Q: The target is the YCII-related domain-containing protein. Two sequences are needed first.
Target: MFIVTITYTQPIEAIEARTVEHRAWLDQHVASGLIIAAGPMVPRTGGILVVRSGGTKEELETLLKDDPFQVHGLADYTVTEFKAGKLNAALAEFA
Starting nanobody, the first reference: EVQLVESGGGLVQPGGSLRLSCTTSTSLLSLLTVGWYRQAPGKQRELVASISSKGSTNYADSMKGRFTISRDNARNTVFLEMNNLTTEDTAVYYCNAISGGRSRSWKQYWGQGTQVTVSS

Folding the sequences together gives this model.
């Protein structure tokens, strides 16, 4: 499984200008089941994506290049892969 | 491997309409989320619309009301109906599919693209 950490590198006004596009892009990948959860950090200094297993880090990084926040150079992305050694049964299909 | 083939592109006048088709090589279309992306010369690729395996539609805000995505699982085809086209809609349009679901590895597939040119 993966955690994607999005850290804003531009003012919030620039982020907000692209937020509708960003959410449309997220909705595609939530609907496919690729993204388990996505949302802004609290406080809003970036965002977090929780991504299912079954792909490589490199494949995920390639897919992330189409995120409007990356397309417009608004944020830095860090992809962390982890092995879900403990997993709630509600998430079993994502492991 | 899933193959995606786009068709229906071409030259159209401003205000005109086109219907793009994306046909899959697999009868498993009912398991795919399919998106349409476009790339204009000198621009980066952008999402136009997507449709989930269950038929939920999602549109980029600038496309809403002009474009309609639909799926016909019996024909292994996803459609993009584009109306009221402008020169700003000139681009290569790509079909994208995300495989995934219960206990399956996900994978992303891209078609070769179909050219849409809007000019007088």
């Amino acid at each position: 499984m993966f955690i994607v950490t999005i850290t804003y590198t531009q003012p919030i006004e620039a982020i907000e200008a692209r937020t509708v596009e960003h959410r449309a892009w997220l909705d595609q990948h939530v609907a496919s089941g690729l993204i388990i959860a996505a949302g802004p950090m609290v406080p809003r200094t970036g965002g977090i994506l929780v991504v299912r297993s079954g792909g490589t880090k490199e494949e995920l990084e390639t897919l992330l290049k189409d995120d409007p926040f990356q397309v417009h150079g608004l944020a830095d992305y860090t992809v962390t892969e982890f092995k879900a050694g403990k997993l709630n049964a509600a998430l079993a299909e994502f492991a | 491997e899933v193959q995606l083939v786009e068709s229906g592109g071409g030259l159209v006048q401003p205000g005109g309409s086109l219907r793009l088709s994306c046909t899959t090589s697999t009868s498993l279309l009912s398991l795919l989320t399919v998106g349409w992306y476009r790339q204009a010369p000198g621009k980066q690729r952008e999402l136009v619309a997507s449709i989930s395996s269950k038929g939920s539609t999602n549109y980029a805000d600038s496309m809403k009301g002009r474009f309609t995505i639909s799926r016909d699982n019996a024909r292994n085809t996803v459609f993009l109906e584009m109306n009221n086209l402008t020169t700003e809609d000139t681009a290569v349009y790509y079909c994208n599919a995300i495989s995934g679901g219960r206990s399956r590895s996900w994978k992303q597939y891209w078609g070769q693209g179909t050219q849409v040119t809007v000019s007088s």
The verdicts on binding here, like the structures, come from computer models that score predicted interfaces; nothing has been measured. Counting residues straight along each chain, take valine in place of Ile98, in the binder's CDR3. Ile98 packs against His29 and Ser32 of the target. True or false: the substitution is predicted to make a weaker binder.

A: True, and by a large margin. The model gives no dependable placement for Val98, so its new contacts can't be read. Valine is just as greasy but smaller, so the lost bulk may matter. The reference stays as it was.

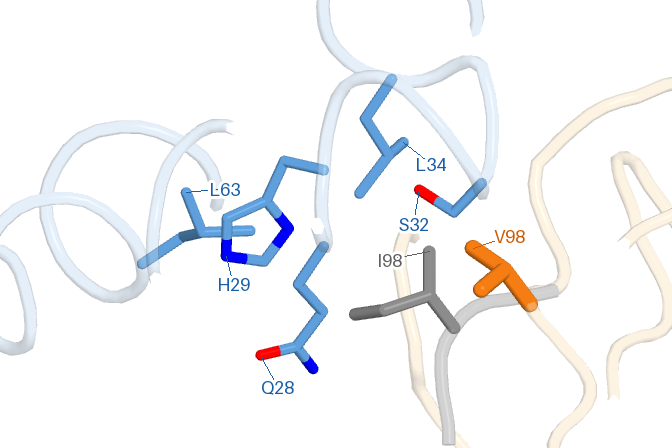
Close-up of valine in place of Ile98, old side chain gray and new one orange, with target residues including His29, Ser32 and Leu63 in blue. In every panel, a dashed line is a polar contact in that particular model; only those that persist from model to model count as bonds in the text.

Q: Next, four substitutions together: arginine in place of Ser50 (CDR2), and in CDR3 valine in place of Ile98, alanine in place of Gly101 and arginine in place of Ser105. Ser50 packs on the target's Gln28, Ile98 on His29 and Ser32, and Ser105 on Gly54, while Gly101's backbone hydrogen-bonds to Arg52. Should this set go into the affinity-maturation round?

A: No; predicted binding is far worse, and the reference is kept. Again the pose is too uncertain to interpret. Val98 alone was already predicted to cost a great deal, so the other three can't be judged from this design.

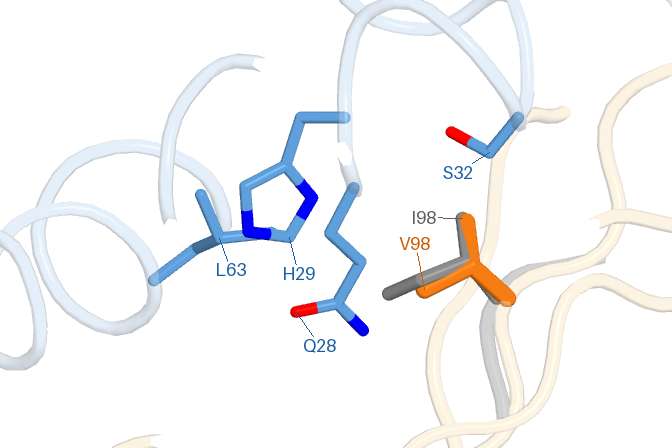
Valine in place of Ile98, with the variant laid onto the earlier design's pose near target residues Gln28, His29, Ser32 and Leu63.

Q: Now four CDR3 substitutions: leucine in place of Ile98, aspartate in place of Gly100, leucine in place of Gly101 and glycine in place of Ser103. Besides the Ile98 and Gly101 contacts already described, Gly100 lightly touches the target's Ser32 and Ser103 its Arg52. State whether the set is predicted to be favourable or unfavourable.

A: Unfavourable, strongly so, and the reference holds. No trustworthy arrangement emerges. Leucine matches isoleucine in size but not in shape, yet with three other changes alongside, no single one can be blamed.

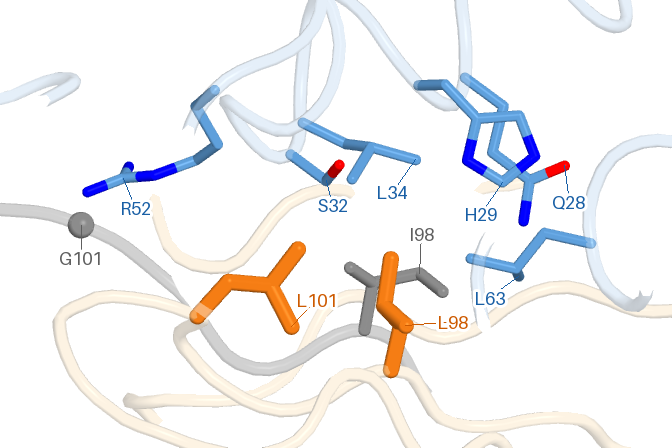
Leucine in place of Ile98 and of Gly101, with target residues including His29, Ser32, Arg52 and Leu63.

Q: Take valine in place of Gly101 by itself. The glycine offers only its backbone, hydrogen-bonded to the target's Arg52. Is this design predicted to outperform the reference?

A: No, it falls far short, and the reference is unchanged. The model can't place Val101 with confidence. A bulky side chain where glycine had none may be hard to accommodate.

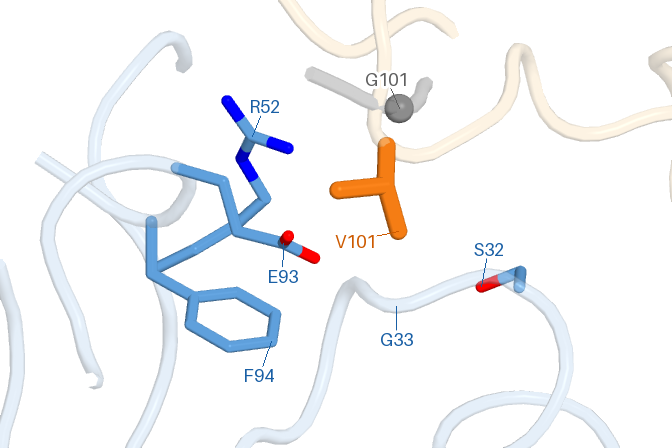
Valine in place of Gly101, with target residues including Ser32, Gly33 and Arg52.

Q: What about aspartate in place of Gly101, which puts an acid where the backbone meets the target's basic Arg52? Would that be a predicted step backward?

A: Yes, a plain one, so the reference stands. The binder settles in a different pose, and Asp101 keeps no lasting contact with the target. Opposite charges might have suggested an attraction, but none appears; the added side chain may simply not suit this spot.

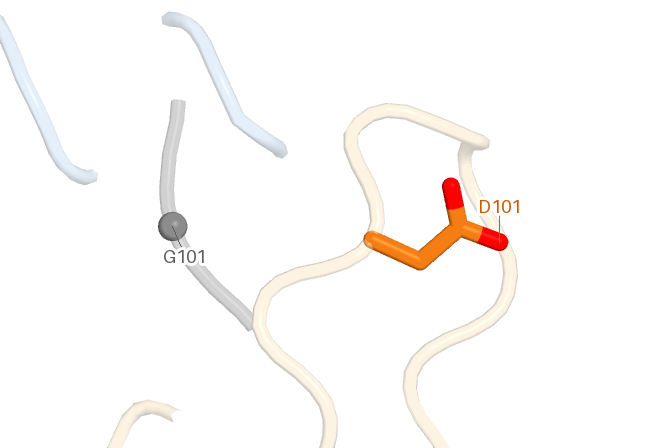
Aspartate in place of Gly101, with the old binder laid onto the new pose and no target residue close enough to be drawn.

Q: Turn to CDR1: alanine in place of Gly35, which only grazes the target's Gln28. True or false: this is predicted to weaken the binder.

A: False; it is predicted to bind better, and this design becomes the reference. Ala35 now packs on Gln28, probably because its methyl group adds a little surface. The binder's Glu46 also no longer sits close to the target's like-charged Glu21, which may help too.

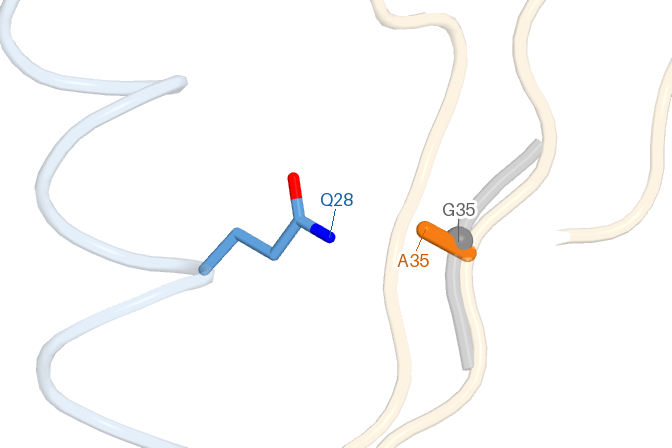
Alanine in place of Gly35, beside the target's Gln28.

Q: With Ala35 in place, consider leucine for Ser52 in CDR2. The serine lightly touches the target's Ala31. Should it go into the affinity-maturation round?

A: No; the prediction is a large loss, and the Ala35 design remains the reference. The model reaches no firm pose. Leucine is larger and nonpolar, and either trait could be the trouble.

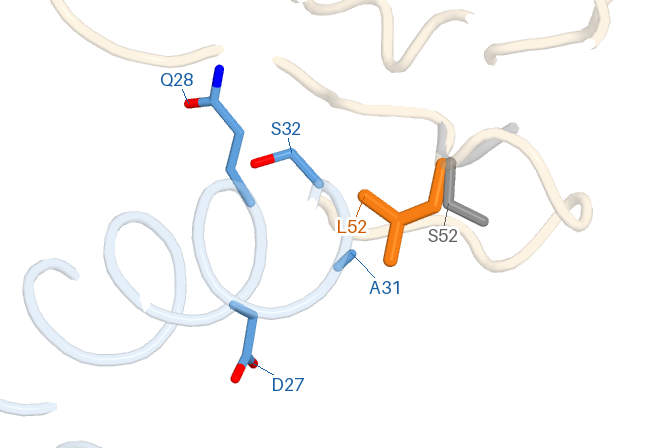
Leucine in place of Ser52, with the variant laid onto the earlier design's pose near target residues Asp27, Gln28, Ala31 and Ser32.

Q: In CDR3, try arginine in place of Lys107, which forms a salt bridge with the target's Glu59. Favourable or unfavourable, by prediction?

A: Neither; it looks neutral, and the reference is retained. Arg107 shows no lasting contact in this model, yet the predicted binding hardly moves. Both side chains are positively charged, so a general attraction to Glu59 may persist.

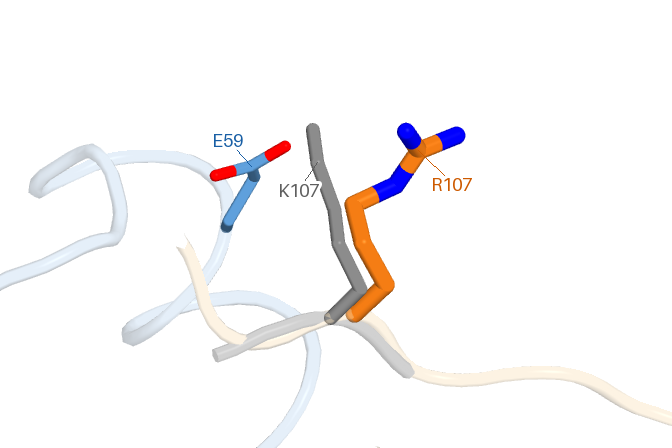
Arginine in place of Lys107, beside the target's Glu59.

Q: Now four at once: lysine in place of Ser56 and valine in place of Asn58, both in CDR2, with threonine in place of Ser99 and arginine in place of Lys107 in CDR3. Ser56 has no steady partner, Asn58's side chain hydrogen-bonds to the backbone of the target's Ala24, Ser99 brushes Ser32, and Lys107 pairs with Glu59. Is this design predicted to outperform the reference?

A: Yes, it does, and it becomes the new reference. Lys56 packs on the target's Ala31, Val58 on Ala24, Asp27 and Gln28, and Arg107 on Glu59, while Thr99 has no steady contact. Some packing by Ala35, Tyr37 and Leu47 is lost, and Glu46 is again near Glu21. Val58's nonpolar surface may help, but the gain belongs to the set; arginine at 107 looked neutral alone.

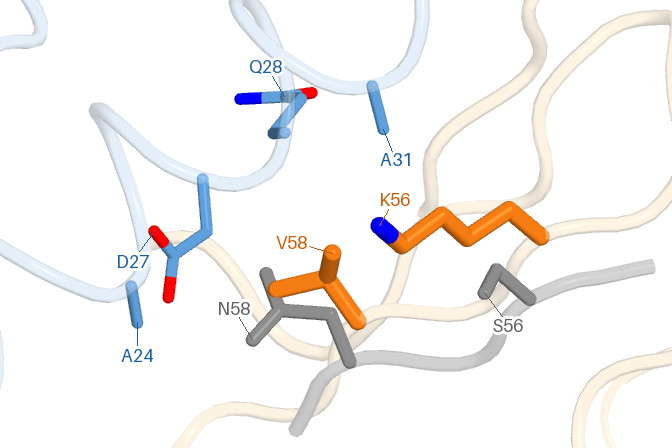
Valine in place of Asn58 and lysine in place of Ser56, with target residues Ala24, Asp27, Gln28 and Ala31.

Q: On that reference, consider leucine in place of Tyr59 in CDR2, a residue that merely skims the target's Ala24. Would it be a predicted step backward?

A: No, more like standing still, so the reference doesn't change. Leu59 skims Ala24 just as the tyrosine did. With so little contact, losing the aromatic ring probably matters little.

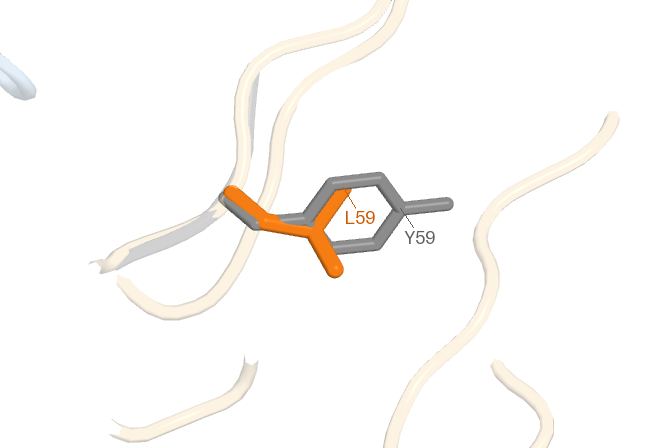
Leucine in place of Tyr59, with no target residue close enough to be drawn.

Q: Another set: threonine in place of Ala35 (CDR1), and in CDR3 leucine in place of Gly101, glycine in place of Arg102 and threonine in place of Ser103. Ala35 and Ser103 lightly touch the target's Gln28 and Arg52, Gly101's backbone hydrogen-bonds to Arg52, and Arg102 has no steady contact. True or false: a weaker binder is predicted?

A: True, much weaker, and the reference is kept. Thr35 gains a hydrogen bond to Gln28, but the three CDR3 newcomers hold nothing steadily, and the backbone hydrogen bond between the binder's Trp106 and the target's Gly54 disappears. Disruption of CDR3 may outweigh the gain, though the design can't say which substitution causes it.

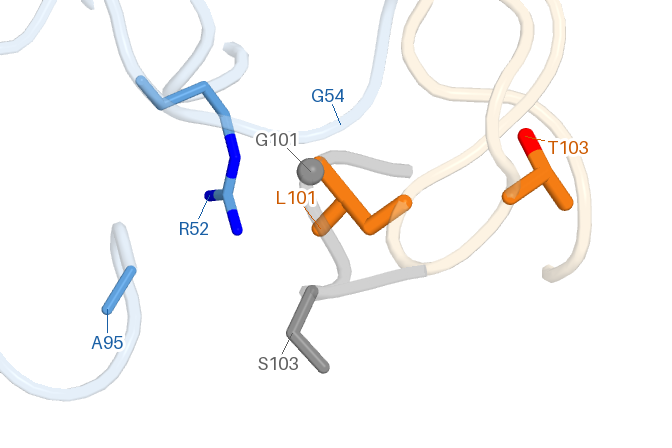
Leucine in place of Gly101 and threonine in place of Ser103, with target residues Arg52, Gly54 and Ala95.

Q: Staying in CDR3: methionine in place of both Gly101 and Ser103, glutamate in place of Arg104 and alanine in place of Ser105. Gly101 and Ser103 meet the target's Arg52 as before; Arg104 and Ser105 lightly touch Gly54. Should this set go forward?

A: No; predicted binding drops sharply, and the reference stays. No pose is reliable enough to show why. The set adds bulk at 101 and reverses the charge at 104, but the effects can't be separated.

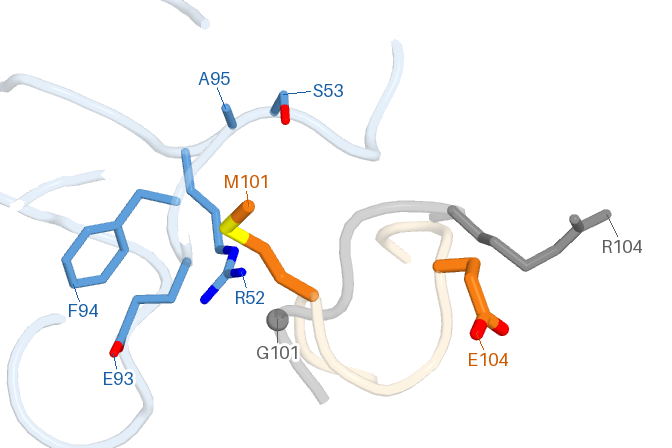
Methionine in place of Gly101 and glutamate in place of Arg104, with the variant laid onto the earlier design's pose near target residues including Arg52, Ser53 and Ala95.

Q: Then alanine in place of Gly101 alone, where the backbone hydrogen bond to the target's Arg52 is at stake. Favourable or unfavourable, by prediction?

A: Neither; it comes out about level, and the reference is not replaced. Ala101 trades that bond for a backbone-to-backbone one with the target's Ser32. A single methyl group is probably small enough to be tolerated here.

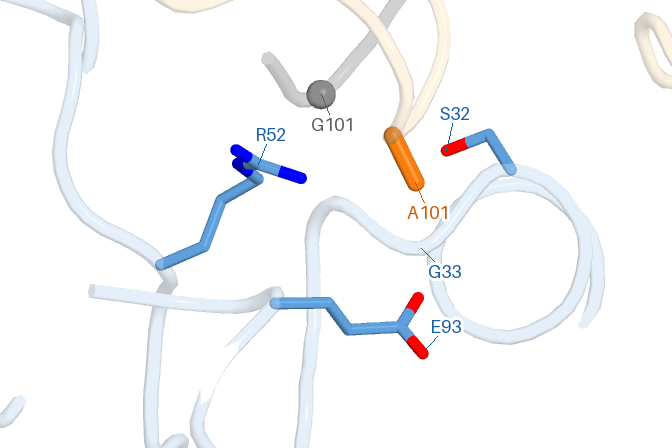
Alanine in place of Gly101, with target residues Ser32, Gly33, Arg52 and Glu93.

Q: Back to CDR2, with tyrosine in place of Ser52, which lightly touches the target's Ala31 and Ser32. Is it predicted to outperform the reference?

A: No, it does far worse, and the reference stands. Tyr52 does pack on Ala31 and Ser32, and Leu32, Gln44 and Leu47 of the binder gain contacts. But Thr33 loses its packing on Ser32, Tyr37 on Asp66 and Val58 on Ala24. The large ring may fit only by disturbing its neighbours.

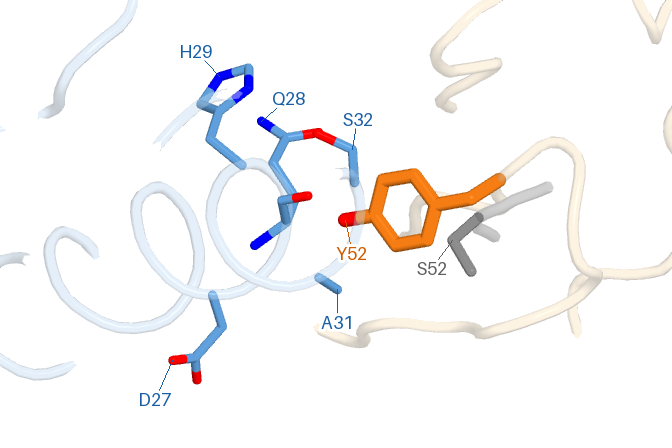
Tyrosine in place of Ser52, with target residues including Gln28, His29, Ala31 and Ser32.

Q: The reference now carries Arg107, packed on the target's Glu59. Would returning lysine to that position be a predicted step backward?

A: No, it changes almost nothing, so the reference keeps its arginine. Lys107 forms a salt bridge with Glu59, and the binder's Arg104 gains a hydrogen bond to the backbone of the target's Ala95. Either positive charge seems to serve beside the acidic Glu59.

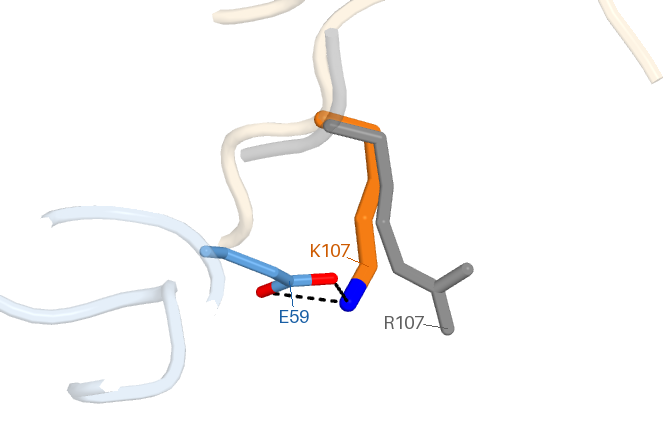
Lysine in place of Arg107, beside the target's Glu59.

Q: Next, tyrosine in place of Val58 in CDR2. The valine packs on the target's Ala24, Asp27 and Gln28. True or false: this is predicted to weaken the binder.

A: True, severely, and the reference is unchanged. Tyr58 can't be placed with any certainty. It is much larger than valine, and the space beside this helix may not admit it.

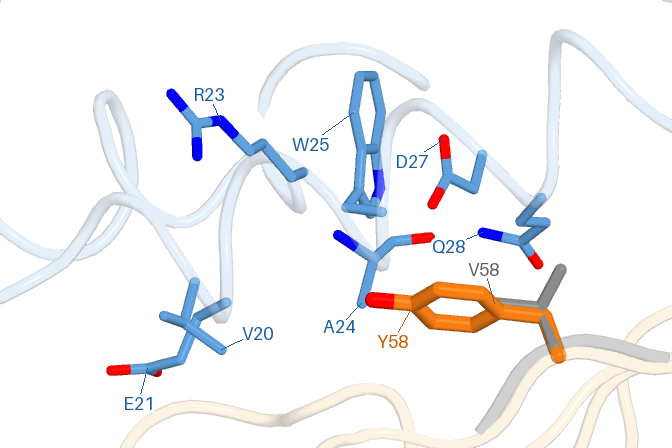
Tyrosine in place of Val58, with the variant laid onto the earlier design's pose near target residues including Ala24, Asp27 and Gln28.

Q: Finally for CDR1, valine in place of Thr33, which packs on the target's Ser32. Should it go into the affinity-maturation round?

A: Yes; it is predicted to improve binding, and it becomes the reference. Val33 still packs on Ser32, while the binder's Leu32 now packs on the target's Leu34 and Ile98 on Leu63. Gly101's backbone hydrogen bond to Arg52 is lost. The added nonpolar contacts may more than make up for it.

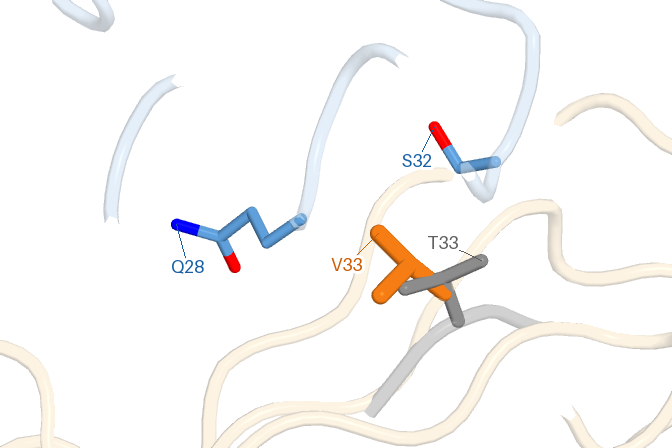
Valine in place of Thr33, with target residues Gln28 and Ser32.

Q: That was the last design. Which one leads overall?

A: The one with Val33, which also carries Ala35, Lys56, Val58, Thr99 and Arg107. It is predicted to bind far better than the starting nanobody.
Best design: EVQLVESGGGLVQPGGSLRLSCTTSTSLLSLLVVAWYRQAPGKQRELVASISSKGKTVYADSMKGRFTISRDNARNTVFLEMNNLTTEDTAVYYCNAITGGRSRSWRQYWGQGTQVTVSS

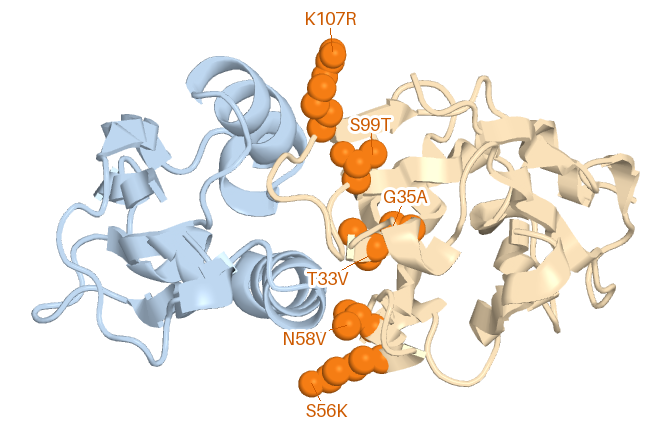
The whole complex, target in pale blue and binder in pale orange, with the side chains that differ from the start shown as orange spheres.

Q: What, then, does this target want from a binder?

A: The predictions favor a snug, mostly nonpolar surface with charges in a few matched places. In CDR1, valine at 33 and alanine at 35 each look better than the threonine and glycine they replace. In CDR2, position 52 wants to stay serine, since leucine and tyrosine both bring large predicted losses. Position 58 suits valine but not tyrosine, though valine arrived with other substitutions, as did Lys56, so their separate worth is unknown. Position 59 tolerates leucine.

In CDR3, keep isoleucine at 98: even valine is predicted to be costly, and leucine was seen only in a losing set. Keep 101 very small. Glycine and alanine come out level, while valine and aspartate do worse, as do the sets containing leucine or methionine. At 107, lysine and arginine are interchangeable opposite the target's Glu59.

Other contacts in the best model were never put to the test. Trp106 spans target residues from Leu34 to Leu60, Arg45 forms a salt bridge with Asp66, and Tyr37 hydrogen-bonds to Trp25 and Gln28. Keeping them is the cautious choice. Above all, the predictions warn against bulk at 52, 58 and 101, even when, as with Tyr52, it brings new contacts of its own.